Side-chain changes in a minibinder against a MarR family regulator

The site on this MarR family transcriptional regulator from Burkholderiales poses a problem of mixed chemistry. Its helices present aromatic and aliphatic side chains alongside glutamates, arginines and histidines, so a binder must cover nonpolar surface without stranding polar groups away from water. The structures and binding effects described here were estimated by computation and would need testing by experiment.

Target sequence: MTTQPEKNSAYLKFLNLVKALREMPTFPVMDATEERLLHHLESAWMAGKQVTVLEAMQLDAETSPATVHRRLKTLRKKGLITLTVDESDNRVKYVSATALATEYFAQLNNALIAATKGT

Starting 65-residue binder: QSAEEFIKEAIEILKSKDSEKELKEAFDELFKEAKKNYSDRQAVSILMIAMDSFLKFAKEIAKKQ

Modelled complex:
Amino acid sequence: MTTQPEKNSAYLKFLNLVKALREMPTFPVMDATEERLLHHLESAWMAGKQVTVLEAMQLDAETSPATVHRRLKTLRKKGLITLTVDESDNRVKYVSATALATEYFAQLNNALIAATKGT
Amino acid sequence: QSAEEFIKEAIEILKSKDSEKELKEAFDELFKEAKKNYSDRQAVSILMIAMDSFLKFAKEIAKKQ
């Protein structure tokens, strides 16, 4: 058995690529809470779920609903999500990704692929 | 297994590790498992969530020292 089977871990490569991605002028700066919320939304969307604002406020037990509500507003102002009102109930709002968020997720996927290449 | 259950298990695995070497190995294995079980886009977000939870935990441990 070798003491160091890999030269660099996929984890360290991924962290470096994510850090570089966050510094690109293409994307708005997000705080940790905004980025975490955006990933909870992405996970739900990729599982085929349509997410309301109220459901988004319950996605993450580690973040209070009030905090999530404030961060949905800042994510919207940063162009990462849109809110659309339900046609049949104007108190229901749905959260959807923008093209900018879709590009952010695509770049992260590229980073994961690059970090795990050759492992 | 749901994405929520995977995230919870990933966080607990990471919290159980006591060295940087063990953490790197655990993250590498979690990358493999996530890619195996989820689409690439979902896998990335699952891992980002687990990493954030672990970094918060690690910061709390460092404060106590």

Round 1 made the binder changes K24->R, F31->D, V44->Q and M51->I. In binder helix 2, K24 had touched target S9 and L12, and F31 target A10, Y11, F14, L112 and T116. In helix 3, V44 had met target L108, N109 and L112, and M51 target F14 and L15. The variant scored far below the start. It could not be placed reliably, plausibly because polar groups at 31 and 44 suited the nonpolar surface poorly.

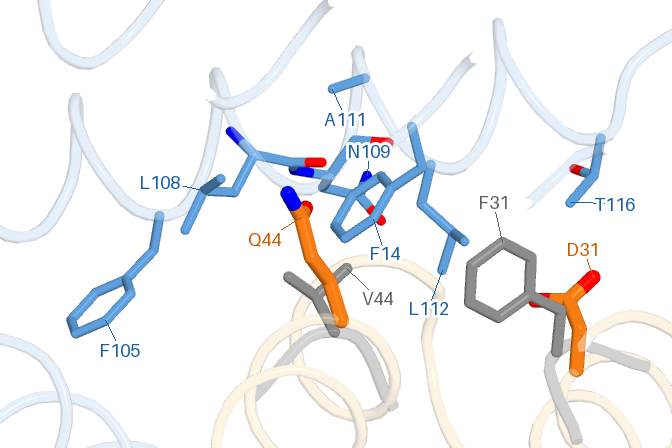
Binder V44->Q and F31->D (old side chains gray, new orange), with target F14, L108 and L112 in blue. Dashes in these pictures mark polar contacts in a single prediction; a bond that most other predictions lack is treated as absent in the text.

Round 2 paired K24->H, beside target S9 and L12, with L47->E, at a helix 3 leucine resting on target L112. Predicted affinity decreased sharply. No dependable arrangement emerged, and the cost of burying a carboxylate against leucine was one possible cause.

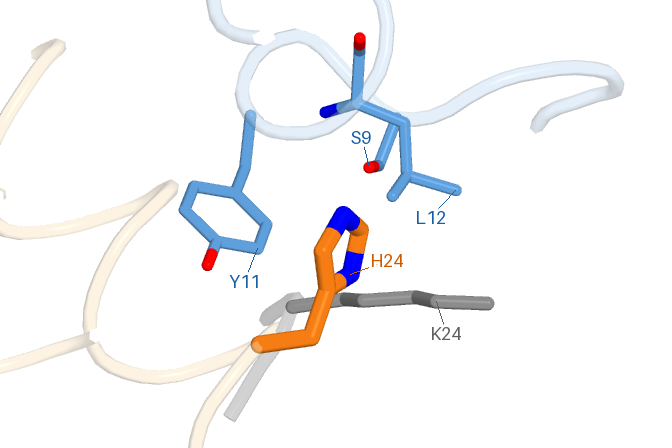
Binder K24->H with target S9, Y11 and L12.

Round 3 introduced F27->Q and R41->H. F27 had lain against target Y11, while R41 had formed a salt bridge with target E42 and touched M46. The pair was predicted to weaken binding greatly. Q27 still met target Y11, and H41 touched target M46 and N109, but the bridge was gone and binder M51 left target F14. Reduced aromatic packing and the missing charge pair may both have contributed.

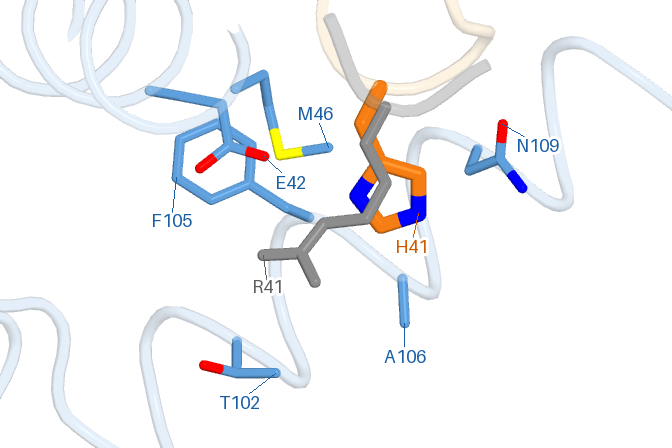
Binder R41->H with target E42, M46 and N109.

Round 4 combined K35->M, D40->S, M51->K and D52->V. K35 had touched target L112 and hydrogen-bonded to T116, D40 had grazed target N109 and I113, M51 had covered target F14 and L15, and D52 had paired with target R36. The result was far inferior by the score. M35 made no lasting contact, S40 hydrogen-bonded to target N109, and V52 lay against target A32, E35 and R36. K51 paired with target E35 but approached R22, so repulsion and poorer nonpolar coverage may have outweighed the gains.

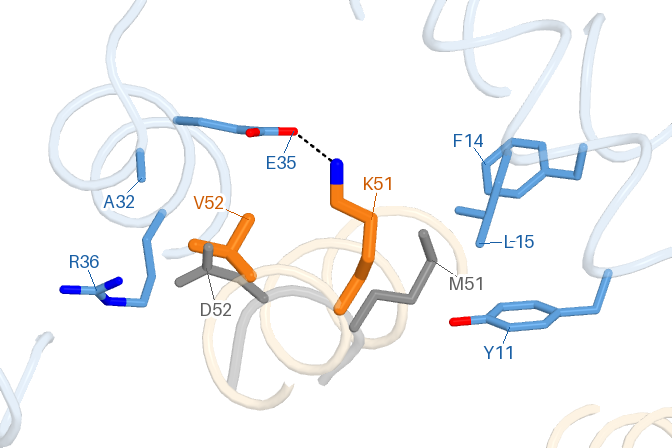
Binder M51->K and D52->V with target F14, L15, E35 and R36.

Round 5 tried D40->Y, at the fringe of target N109 and I113, and I49->N, where isoleucine had packed against target H39 and H40 and its backbone had hydrogen-bonded to R36. These changes were expected to hurt considerably. The complex was uncertain, though a small amide would probably cover the histidines less well.

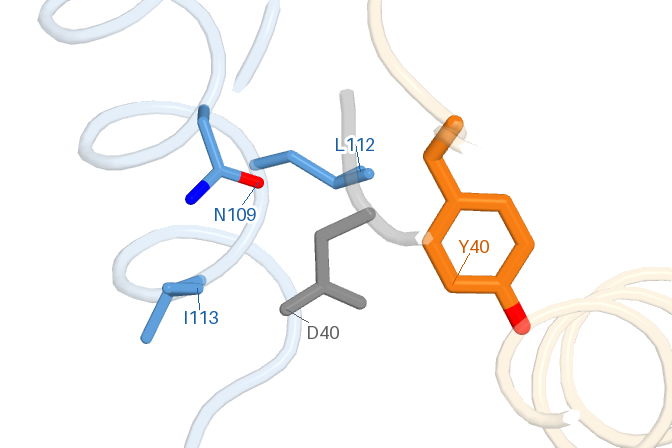
Binder D40->Y with target N109, L112 and I113.

Round 6 altered helix 3 with S45->A, L47->W, I49->N and M51->R. S45 had hydrogen-bonded to target H39, while the others had covered target L112, the histidine pair, and F14 and L15, respectively. The variant scored far below the start. No credible placement was found, perhaps because a hydroxyl was lost while nonpolar contacts received extra bulk, polarity and charge.

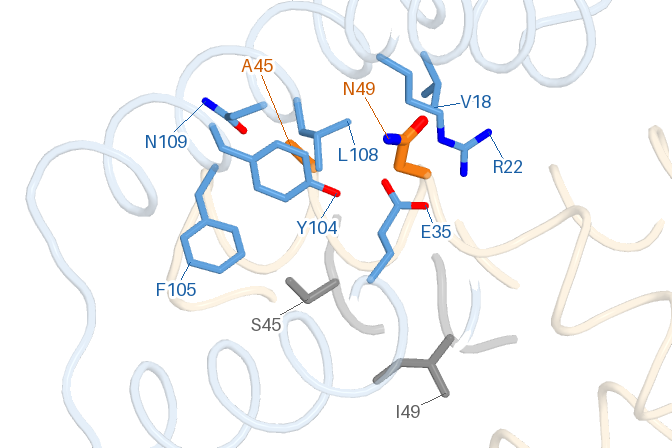
Binder I49->N and S45->A with target V18, E35, Y104 and L108.

Round 7 made K24->Q, next to target S9 and L12, and D52->N, at the salt bridge to target R36. Predicted affinity increased, and both changes were carried forward in the best design so far. Q24 kept the same neighbors, whereas N52 hydrogen-bonded to target E35, R36 and the A32 backbone. Binder M48 gained contact with target E35, although binder I49 and S53 lost their bonds to R36. An amide both donates and accepts hydrogen bonds, which may suit this patch of mixed charge, but neither change was tested alone.

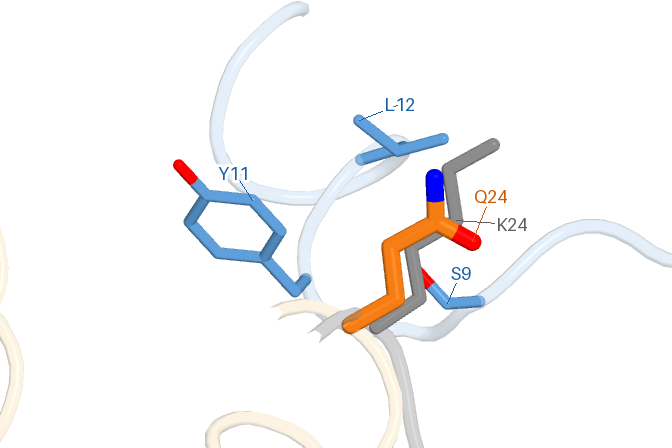
Binder K24->Q with target S9, Y11 and L12.

Round 8 tested D40->L and L47->K, at residues that had brushed target N109 and leaned on target L112, respectively. Binding was predicted to weaken markedly. The docking was unreliable, possibly reflecting a charge placed against nonpolar surface.

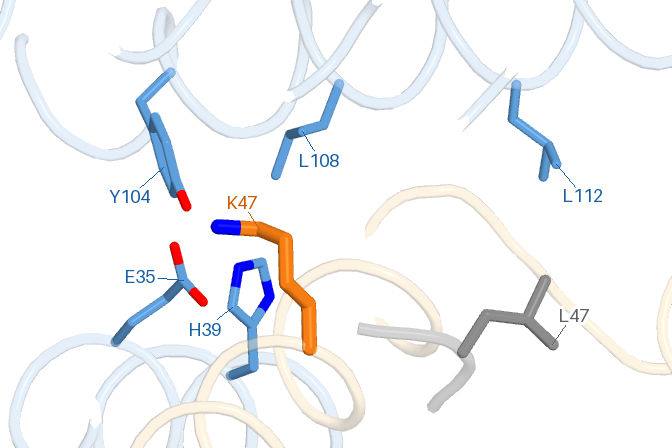
Binder L47->K with target H39, L108 and L112.

Round 9 brought together F27->Y, F31->R, I49->K and S53->G. Both phenylalanines had touched target Y11, with F31 also reaching A10, F14 and L112. I49 had covered the target histidines, and S53 had hydrogen-bonded to target E62. The variant scored far below the best design so far. Its contacts could not be assigned, but charges at the formerly nonpolar positions 31 and 49 were likely liabilities.

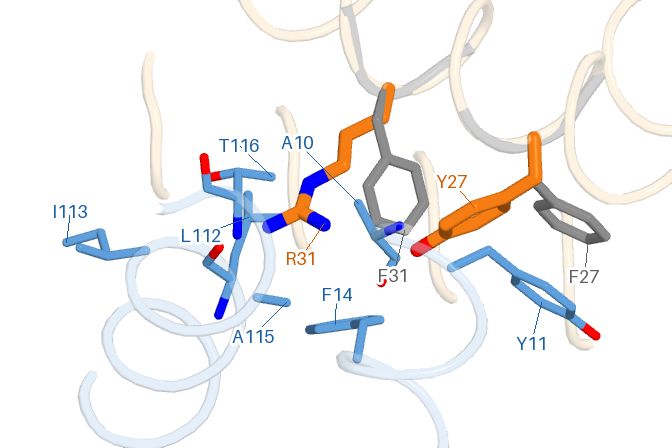
Binder F31->R and F27->Y with target A10, Y11, F14 and L112.

Round 10 applied F31->L and V44->R to two residues that had shared target L112. They were expected to hurt severely. No clear binding mode remained; leucine may have underfilled the ring's space, and arginine may have been too long and polar beside target L108.

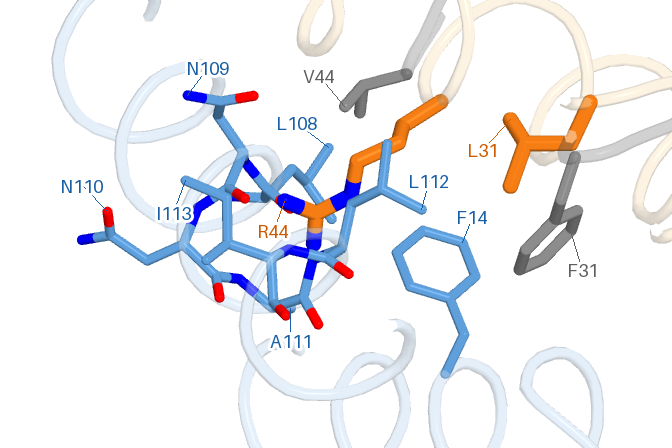
Binder F31->L and V44->R with target F14, L108, N109 and L112.

Round 11 comprised K35->R, Q42->R, L47->F and I49->R. K35 and Q42 had hydrogen-bonded to target T116 and S43, respectively, while L47 had met target L112 and I49 the target histidines. Predicted affinity decreased steeply. The geometry was unresolved, leaving crowding by larger side chains as a tentative explanation.

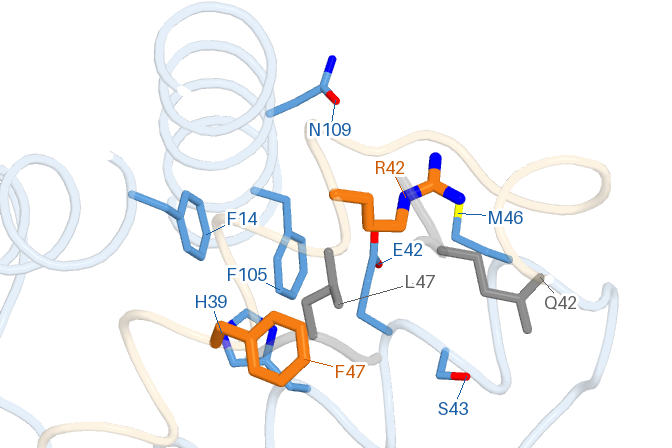
Binder L47->F and Q42->R with target F14, S43 and M46.

Round 12 made L47->S and M51->E, at residues that had covered target L112, F14 and L15. The design was much inferior by the score. It lacked a trustworthy placement, consistent with polar groups fitting this hydrophobic patch poorly.

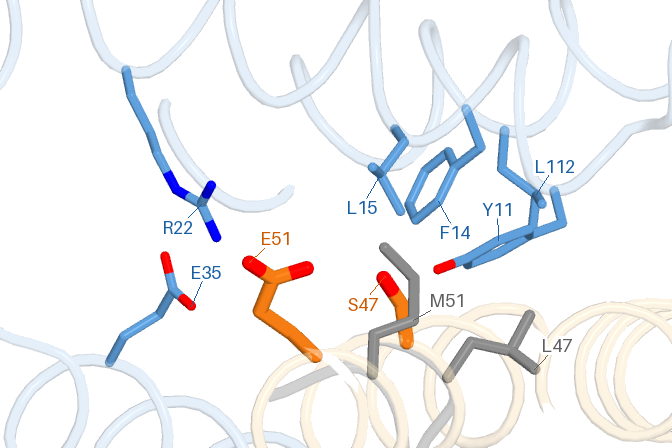
Binder M51->E and L47->S with target F14, L15 and L112.

Round 13 tested Q42->N and L47->M. Q42 had bonded to the side chain and backbone of target S43 and touched M46, and L47 had rested on target L112. The variant scored far below the best design so far. N42 kept only the side-chain bond, M47 merely skimmed target Y11 and F14, and binder N52 lost its bonds to target A32 and R36. Even with polarity conserved, reach and shape appeared to matter.

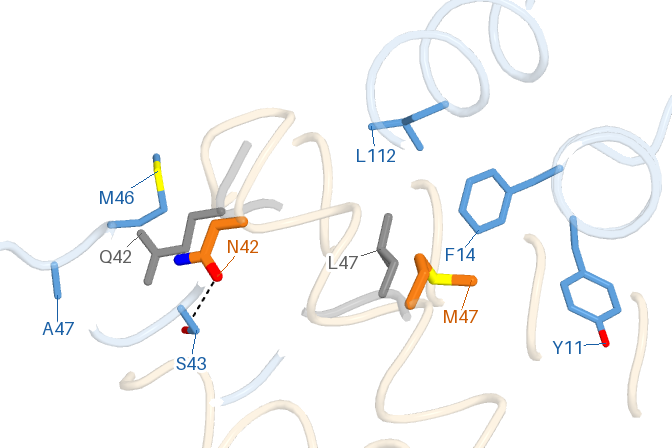
Binder Q42->N and L47->M with target F14, S43, M46 and L112.

Round 14 paired K35->V with N52->H. K35 had hydrogen-bonded to target T116, and N52 to target A32, E35 and R36. The changes were predicted to weaken binding. V35 packed against target T116, H52 retained a hydrogen bond only to target E35, and binder D28 lost its bond to the target A10 backbone. Packing apparently did not repay the lost polar contacts.

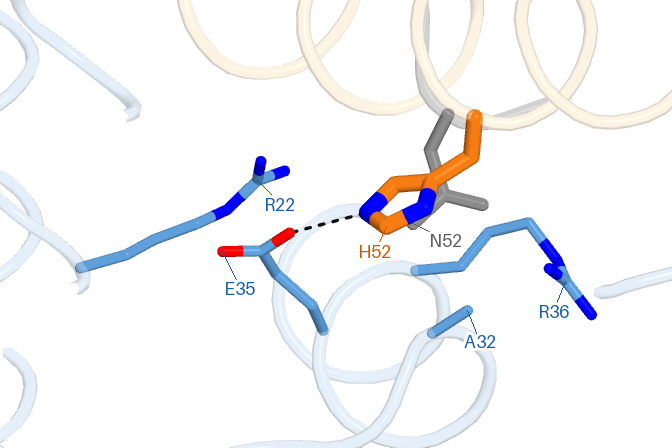
Binder N52->H with target A32, E35 and R36.

Round 15 combined E4->S, R41->Y, Q42->F and L47->I. E4, in helix 1, had formed a salt bridge with target K49, and R41 another with target E42. Q42 had bonded to target S43, and L47 had touched target L112. Predicted affinity decreased greatly. No convincing complex formed in the model, perhaps because several polar anchors disappeared together.

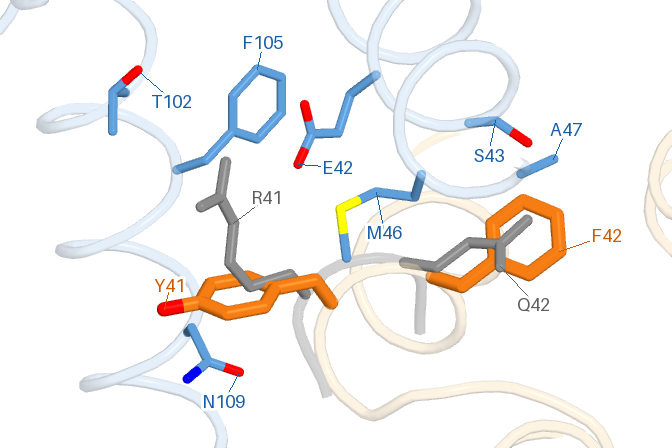
Binder Q42->F and R41->Y with target E42, S43 and M46.

Round 16 introduced D28->M, A50->L, S53->I and L55->E. D28 had touched target S9 and bonded to the backbone of A10 and Y11, S53 had bonded to target E62, and A50 and L55 had made no consistent contact. The variant scored above the best design so far and replaced it. M28 packed against target N8 and Y11, and I53 against target R36 and E62, while L50 stayed off the interface. E55 formed a salt bridge with target R22, despite lying near target E35. Binder K15 gained a bridge to target E62, whereas binder R41 lost its bridge and K35 its hydrogen bond. The new packing and charge pairs probably outweighed these losses, although no single change could be credited.

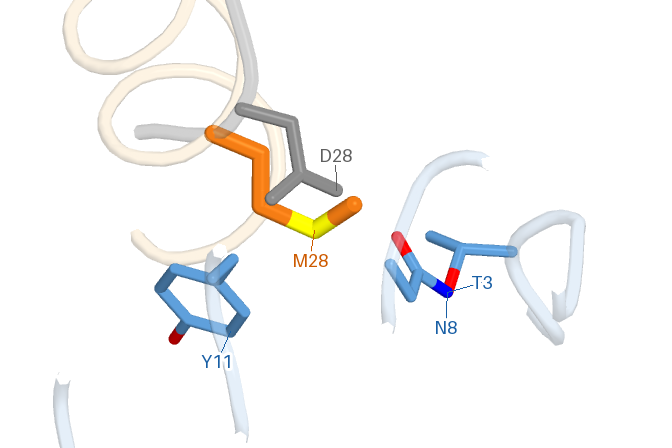
Binder D28->M with target T3, N8 and Y11.

The round 16 design was the best overall, carrying K24->Q, D28->M, A50->L, D52->N, S53->I and L55->E. It scored above the start, and its interface was predicted with confidence.

Final sequence: QSAEEFIKEAIEILKSKDSEKELQEAFMELFKEAKKNYSDRQAVSILMILMNIFEKFAKEIAKKQ

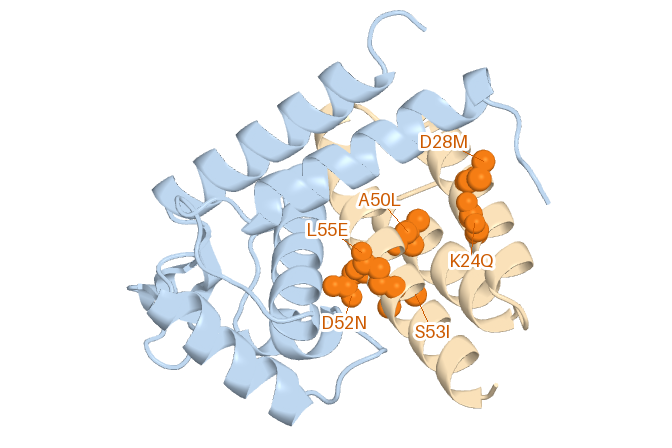
The final complex, with the target pale blue, the binder pale orange and side chains differing from the start as orange spheres.

The predictions favored a nonpolar core on binder helices 2 and 3: aromatic F27 and F31 against target Y11, with F31 also reaching F14; V44 and L47 against target L112; M48 and M51 around target V18; and I49 over target H39 and H40. Around that core, they favored a hydroxyl at binder 45 for target H39, a neutral amide at 52 for target A32, E35 and R36, and nonpolar side chains at 28 and 53. Binder E4, K15 and E55 supplied opposite charges for target K49, E62 and R22, respectively. The predictions argued against charges at binder 31, 44, 47, 49 and 51, and against replacing R41, Q42 or L47, with the caution that every such substitution was tested alongside others.